Design review of a nanobody against an Acetobacteraceae histidine kinase

Target sequence, possibly a single domain of the kinase: MQINRRSASEASLVQDGRELLDLTAVEAGEAEFAQLLDRLEAWLAMAGGAPRIALAYREGLLGQVEADLPLQLLVVEEDPHDDPPLRLLRRSVPAGPAALEAMLAVTERRLQAQPGRAP

Starting nanobody sequence: ELQLVESGGGLVQAGGSLTVSCAASGFTFSDYVMGWSRQAPGKERELVAAIMDLGIAAYADTVKGRFTISRDNAKNTLYLQMNSLKPEDTAMYYCAASTRFEALLFAGEFDYWGQGTQVTVSG

Backbone model:
């Protein structure tokens, strides 16, 4: 599924070579229309798979967070031995698919470098 | 309580015209993407038309040039003018709403739906 931009005020949503929808700016300006199309294309880029989030926990602390899409991360931490025992962490995460791939690549390298296990 | 109530359906001859309406209540109408979907017996529901608060309209290829979607924000009413009607336009027509314009990408999966109004095109 993709967006074919025909003009500054007209576009088509196409799937498998077939037009599904015709999009037309009736009152919107050209910049507003282009922004809508940009956002639709961003959502379509996710349509081939679930958007990913990668979180690093190290020694009980939330570290690096990377995501394919901009999101608000909410982490509920509950440990009856803490004071307070319940915490909510909020973090804004910008879209960073390249940073997510880099984080994954580093992690996979570290996994392979771990001490060998006896057979 | 958000409510969508369709009206104006009926029987019409092929080549004729019909307007269906949707009265909305319980929300700020201008903040929503509004649309019409239709479902014929034994077929999947399909998006017919949608209109967004930015004055952008979307039409299914099968109705493009024949149908016109419009909204009256002061009256909280959505309209679908259907011209040059064909027997294949026969379906239950549903009014729908979402706060997210990207609902269009998911086969018109809107968050809120009316109960529908029947349009039957004979000939």
């Amino acid at each position: 599924m993709q967006i074919n931009r025909r003009s500054a005020s007209e576009a088509s949503l196409v799937q498998d070579g077939r037009e599904l929808l015709d999009l037309t700016a009736v009152e919107a300006g050209e910049a507003e229309f282009a922004q809508l199309l940009d956002r639709l294309e961003a959502w379509l880029a996710m349509a081939g798979g679930a958007p990913r989030i990668a979180l690093a926990y190290r020694e009980g602390l939330l570290g690096q967070v990377e995501a394919d899409l901009p999101l608000q991360l909410l982490v509920v931490e509950e440990d009856p031995h803490d004071d307070p025992p319940l915490r909510l962490l909020r973090r804004s995460v910008p879209a960073g698919p390249a940073a997510l791939e880099a984080m994954l690549a580093v992690t996979e390298r570290r996994l392979q470098a771990q001490p060998g296990r006896a057979p | 309580e958000l409510q969508l109530v369709e009206s104006g359906g009926g029987l019409v001859q092929a080549g004729g015209s019909l307007t269906v309406s949707c009265a909305a209540s319980g929300f700020t109408f201008s903040d929503y993407v509004m649309g019409w979907s239709r479902q014929a017996p034994g077929k999947e529901r399909e998006l017919v038309a949608a209109i967004m608060d930015l004055g952008i309209a979307a039409y299914a290829d099968t109705v493009k040039g024949r149908f016109t979607i419009s909204r009256d924000n002061a009256k909280n009413t959505l309209y679908l003018q259907m011209n040059s009607l064909k027997p294949e336009d026969t379906a239950m027509y549903y009014c729908a709403a979402s706060t997210r314009f990207e609902a269009l990408l998911f086969a018109g999966e809107f968050d809120y739906w009316g109960q529908g109004t029947q349009v039957t095109v004979s000939g």

The site has two parts. Along the target strand and loop from E19 to A28, the binder's CDR2 and adjoining framework form backbone hydrogen bonds. On the target's helices, F33, L36, L40, W43 and L44 offer a hydrophobic surface to side chains from CDR2 and CDR3.

All structures and binding outcomes here are computed predictions, with no experimental measurement behind them. Residues are numbered sequentially along each chain, not by an antibody scheme. Each step makes its replacements on the baseline, meaning the best design so far, and is compared with it.

1. L104→V shortens a CDR3 leucine that only grazes target L21 and L23. The variant performs about the same in silico, and the baseline is unchanged. Valine keeps a faint contact with target L21, which suggests that the leucine has little packing to lose.

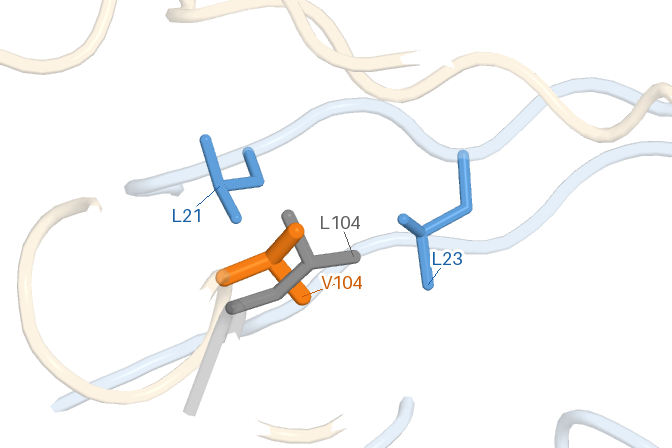
L104→V beside target L21 and L23, with the old side chain gray, the new one orange and target residues blue. In every panel, a dashed line is a polar contact in that particular model; a bond that most other predictions lack is treated as absent in the text.

2. L105→Y puts a large aromatic ring where a CDR3 leucine sits against target L13, L40, W43 and L44. The replacement is predicted to impair binding, so leucine stays. The variant has no reliable pose from which to read contacts. Tyrosine may be too bulky or too polar for this hydrophobic patch.

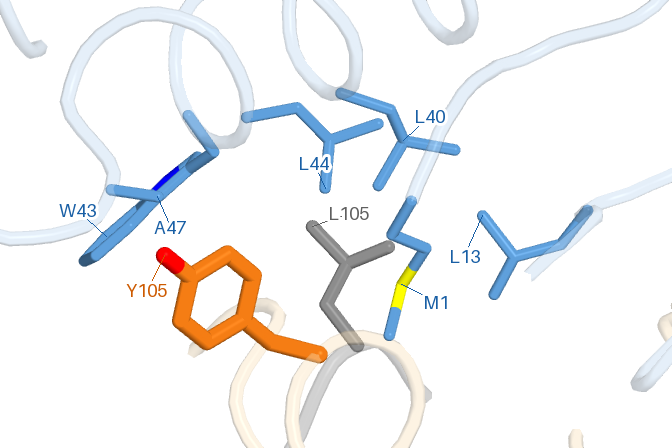
L105→Y among target M1, L13, L40, W43 and L44.

3. I56→Y enlarges a CDR2 residue that nestles against target A28, F33 and L36. This variant underperforms in silico and is set aside. Its placement on the target is uncertain, so crowding by the ring is only a possible explanation.

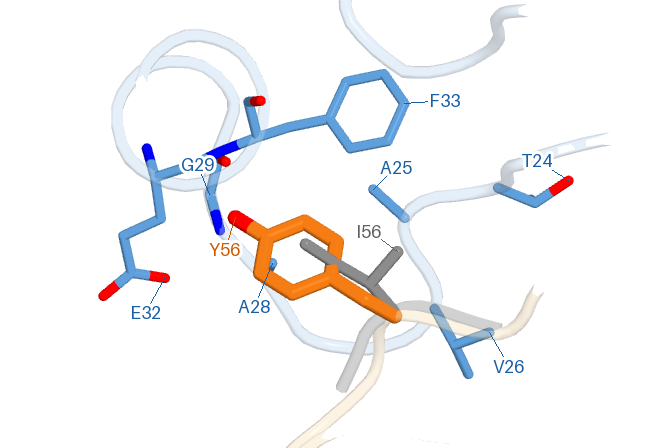
I56→Y laid onto the baseline pose, near target A25, A28, E32 and F33.

4. A57→Y replaces a CDR2 alanine that meets the target through a backbone hydrogen bond with T24. The change is computed to be strongly favorable and enters the baseline. Tyrosine preserves that bond, lies against target V26 and E27, and hydrogen bonds to E27. The gain probably comes from reaching a loop that alanine is too short to touch, while leaving the backbone pairing intact.

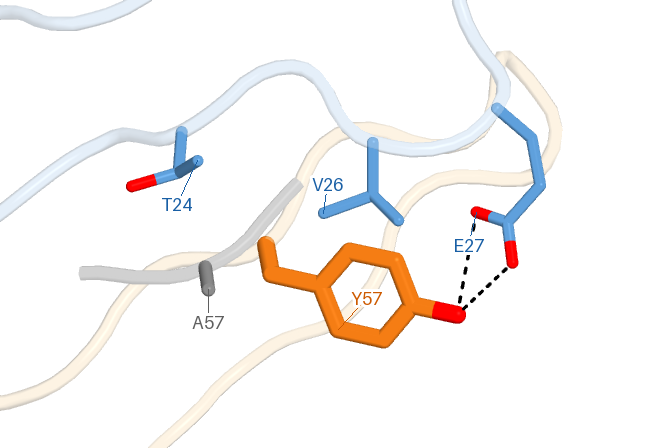
A57→Y with target T24, V26 and E27.

5. G55→Y and Y57→D are made together in CDR2. The glycine forms backbone hydrogen bonds with target V26, E27 and A28, while the outgoing tyrosine engages target T24, V26 and E27. The pair is predicted to impair binding severely, and neither is kept. No dependable pose emerges. Added bulk at 55 could disturb the backbone fit, and aspartate at 57 could repel target E27, but this step cannot separate their effects.

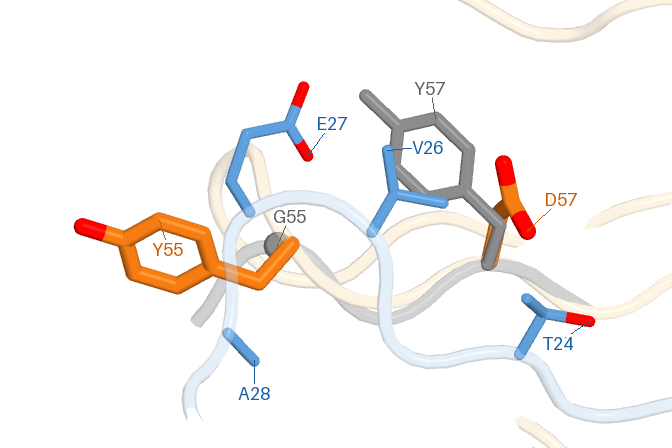
G55→Y and Y57→D laid onto the baseline pose, with target T24, V26, E27 and A28.

6. Y57→L substitutes an aliphatic side chain for the ring that covers target V26 and E27 and hydrogen bonds to E27. Leucine underperforms in silico, so tyrosine remains. The backbone bond to target T24 and the packing against V26 survive, but contact with E27 disappears. Hydrophobic contact with V26 alone apparently cannot match what tyrosine offers.

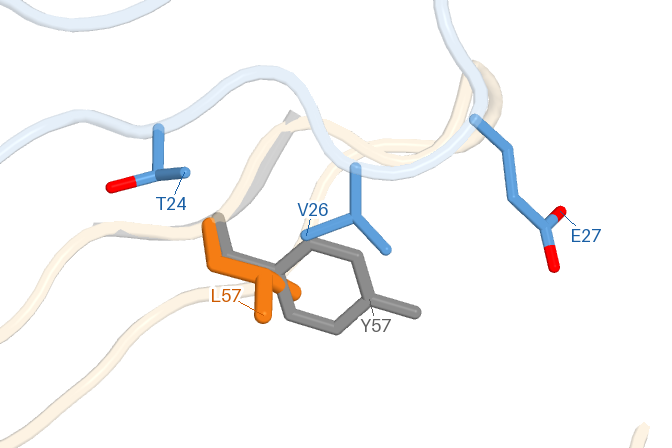
Y57→L beside target T24, V26 and E27.

7. I56→L moves the branch point of the CDR2 side chain resting on target A28, F33 and L36. The replacement is computed to be strongly unfavorable and is dropped. Leucine touches the same target residues and A25 as well, so the contacts do not explain the loss. The position may depend on isoleucine's β-branched shape, which leucine and tyrosine both lack.

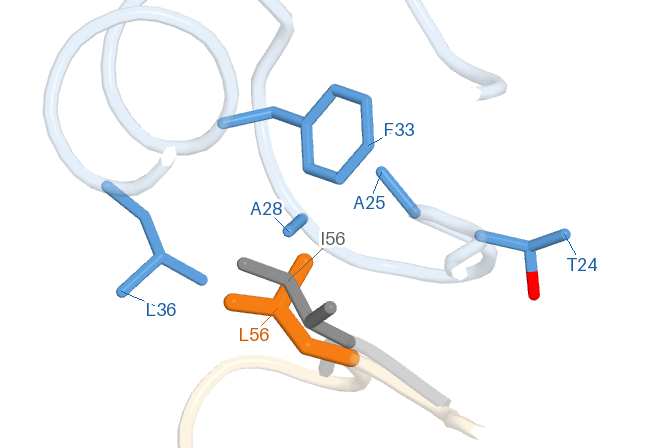
I56→L among target A25, A28, F33 and L36.

8. F101→V removes a CDR3 ring that lies along target L36, R39 and L40. Predicted binding is essentially unchanged, and the baseline keeps phenylalanine. Valine reaches the same residues, and binder E102 gains a hydrogen bond to target W43. A smaller hydrophobic side chain seems sufficient on this stretch of helix.

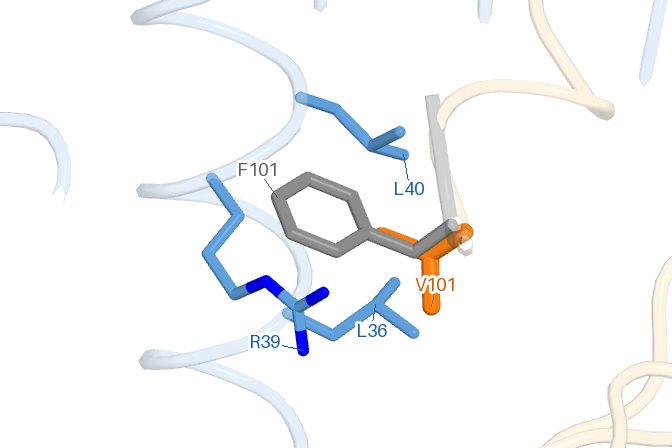
F101→V with target L36, R39 and L40.

9. L105→F introduces a nonpolar ring in place of the CDR3 leucine, which in the present baseline contacts target L13, L40 and L44. In silico the variant underperforms, and leucine is retained. Phenylalanine keeps those contacts and extends to target M1 and W43. Since tyrosine also fares worse, ring size or shape is a likelier problem than the hydroxyl alone.

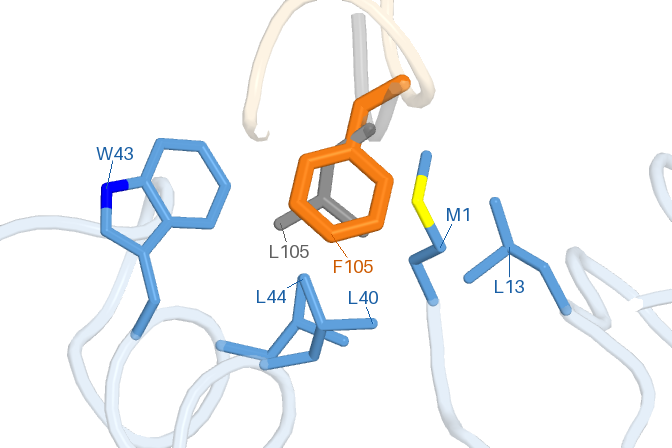
L105→F among target M1, L13, L40, W43 and L44.

10. L104→I rebranches the CDR3 leucine that now brushes target L13, L21 and L23. The replacement is computed to be roughly neutral, leaving the baseline as it is. Isoleucine settles against target L40 with no evident benefit. Together with the valine result, this suggests that the position accepts several aliphatic shapes.

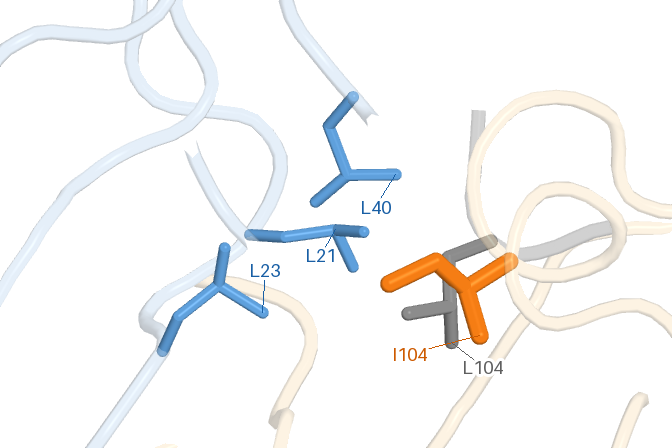
L104→I near target L21, L23 and L40.

11. L54→K in CDR2 is combined with E102→Y in CDR3. The leucine makes a backbone hydrogen bond with target A28, and the glutamate leans on target W43. Together they are predicted to improve binding, and both join the baseline. Lysine keeps the backbone bond, tyrosine rests on W43, and binder D61 gains packing against target L20. An aromatic partner may suit the tryptophan, and a positive charge may suit the acidic target surface around E27 and E32, but neither replacement can be credited alone.

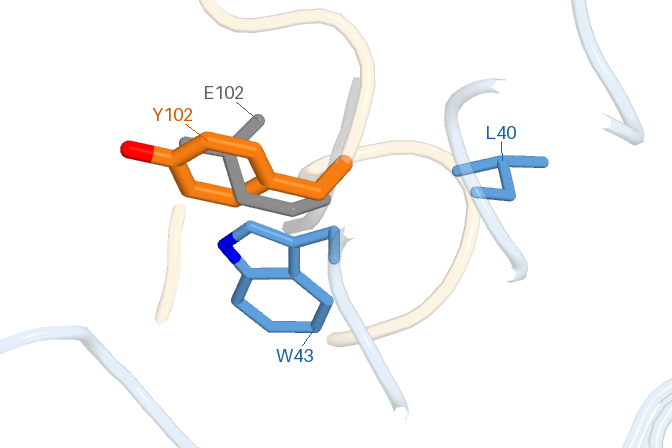
E102→Y with target L40 and W43.

12. M52→D places a short, charged side chain where a CDR2 methionine contacts target L36. The variant outperforms the baseline in silico and takes its place. Aspartate hardly reaches target L36, while binder L104 now packs against that residue. The loops may settle better around a shorter side chain, although aspartate's own contacts do not account for the gain.

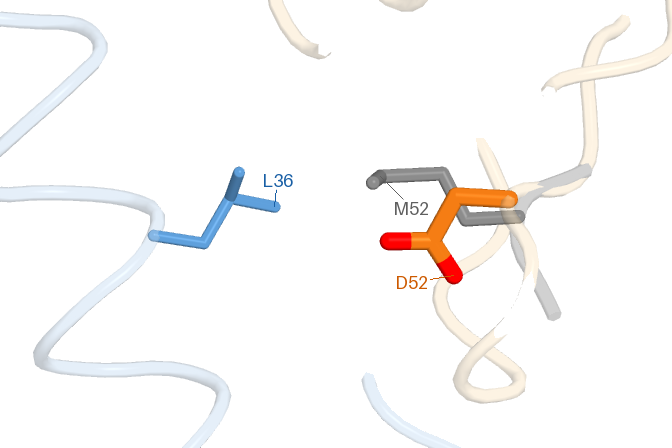
M52→D beside target L36.

13. E109→R reverses the charge of a CDR3 residue lying against target W43. The reversal is computed to be unfavorable, so glutamate stays. Arginine also touches W43, and the contacts leave the result unexplained. A less suitable charge balance around CDR3 is one possibility.

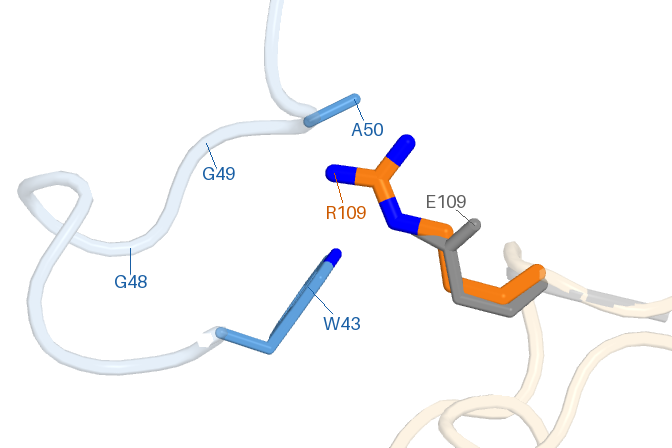
E109→R near target W43, G48, G49 and A50.

14. G55→A adds a methyl group to the CDR2 glycine whose backbone bonds with target V26, E27 and A28. It is predicted to impair binding greatly and is not adopted. Alanine touches target E27 but forfeits those bonds. Binder K54 also loses its backbone bond to target A28, and binder Y57 loses its packing and hydrogen bond with target E27. Even a small side chain appears to disrupt the close fit between the loops.

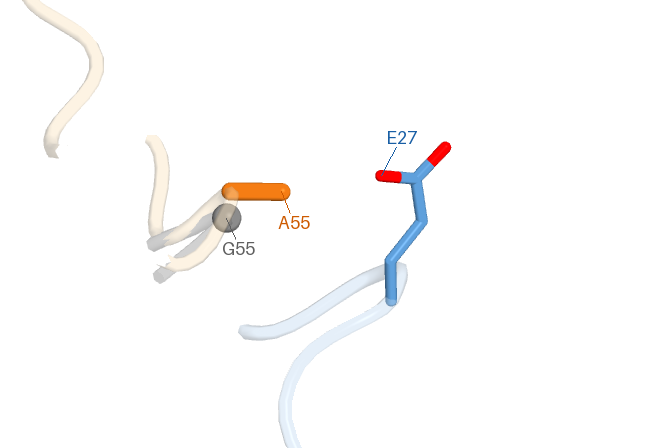
G55→A beside target E27, with the baseline binder laid onto the new pose.

15. Y57→F removes the hydroxyl from the CDR2 tyrosine that lies on target V26 and E27 and hydrogen bonds to E27. Phenylalanine underperforms in silico, and the baseline holds. The ring packing and the backbone bond to target T24 persist, but the hydrogen bond to E27 is gone. Elsewhere, binder R71 gains a salt bridge with target E27, and binder E109 loses contact with target W43. As with leucine, the result points to a useful role for tyrosine's hydroxyl.

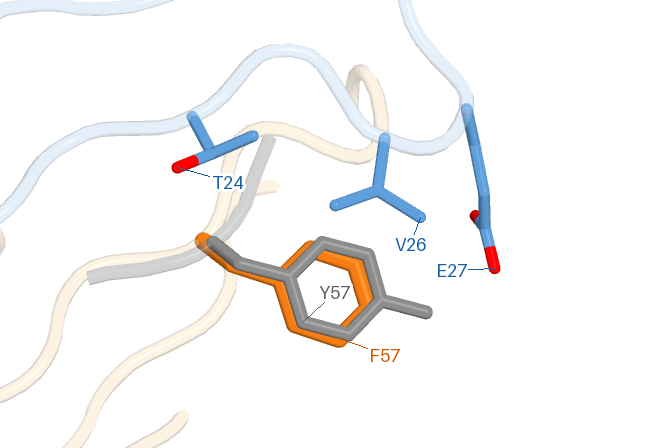
Y57→F with target T24, V26 and E27.

16. G55→N brings in asparagine, which can often adopt glycine-like turn conformations, where the binder backbone bonds with target V26, E27 and A28. The replacement is computed to be highly unfavorable, and glycine is kept. Asparagine touches and hydrogen bonds to target E27, but the original backbone bonds vanish, as do binder K54's bond to A28 and binder Y57's contacts with E27. The new bond seems a poor substitute for that network.

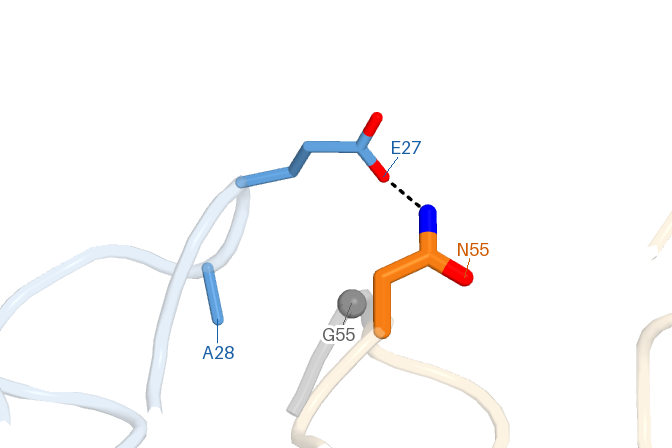
G55→N near target E27 and A28.

17. G55→F sets a large hydrophobic ring at the same glycine, which pairs with the backbone of target V26, E27 and A28. The variant underperforms by a wide margin in silico and is discarded. Phenylalanine rests on target E27 without those bonds, and binder K54 again loses its bond to target A28. Alanine, asparagine and phenylalanine share these losses, suggesting that the fit depends on glycine's small size or backbone freedom.

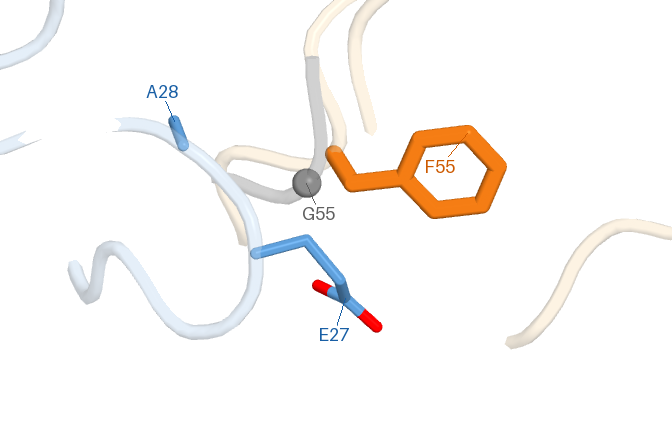
G55→F beside target E27 and A28.

The best design overall is the baseline from step 12, which carries M52→D, L54→K, A57→Y and E102→Y. It far outperforms the starting nanobody in silico, and its interface is predicted with confidence.

Final sequence: ELQLVESGGGLVQAGGSLTVSCAASGFTFSDYVMGWSRQAPGKERELVAAIDDKGIYAYADTVKGRFTISRDNAKNTLYLQMNSLKPEDTAMYYCAASTRFYALLFAGEFDYWGQGTQVTVSG

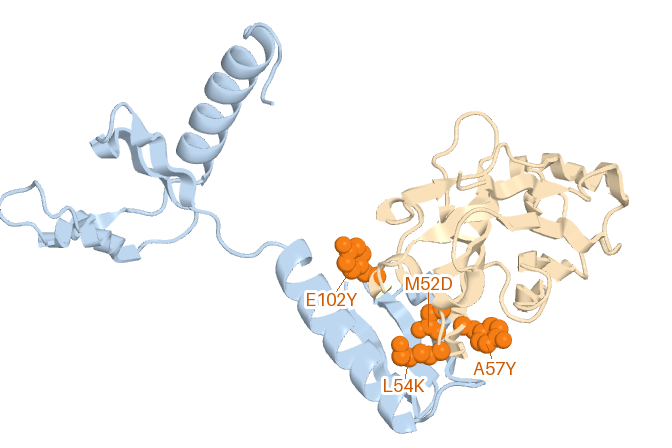
The final complex, with the target pale blue, the binder pale orange and side chains that differ from the start as orange spheres.

Along the target's strand and loop, the predictions favor an intact run of backbone hydrogen bonds. Binder D61, Y59 and Y57 pair with target L20, D22 and T24, respectively, and binder G55 and K54 continue along target V26 to A28. Binder position 55 calls for glycine, and position 56 prefers isoleucine against target F33 and L36. Tyrosine is the best residue tried at 57, probably because it both covers the loop and hydrogen bonds to target E27.

On the hydrophobic surface, the predictions favor leucine at binder position 105, against target L40 and L44. Binder F101, Y102, F106 and E109 gather around target W43, although F106 is never varied. There is latitude at binder position 101, where valine does about as well, and at 104, which accepts valine or isoleucine. Aspartate is preferred to methionine at 52, while binder K54 and Y102 are supported only as a pair.

The replacements to avoid in the binder, on these predictions, are a side chain at 55, leucine or tyrosine at 56, loss of the tyrosine at 57, an aromatic ring at 105 and arginine at 109. Touching more of the target is not enough: leucine at 56 and phenylalanine at 105 both do so, and both are predicted to impair binding.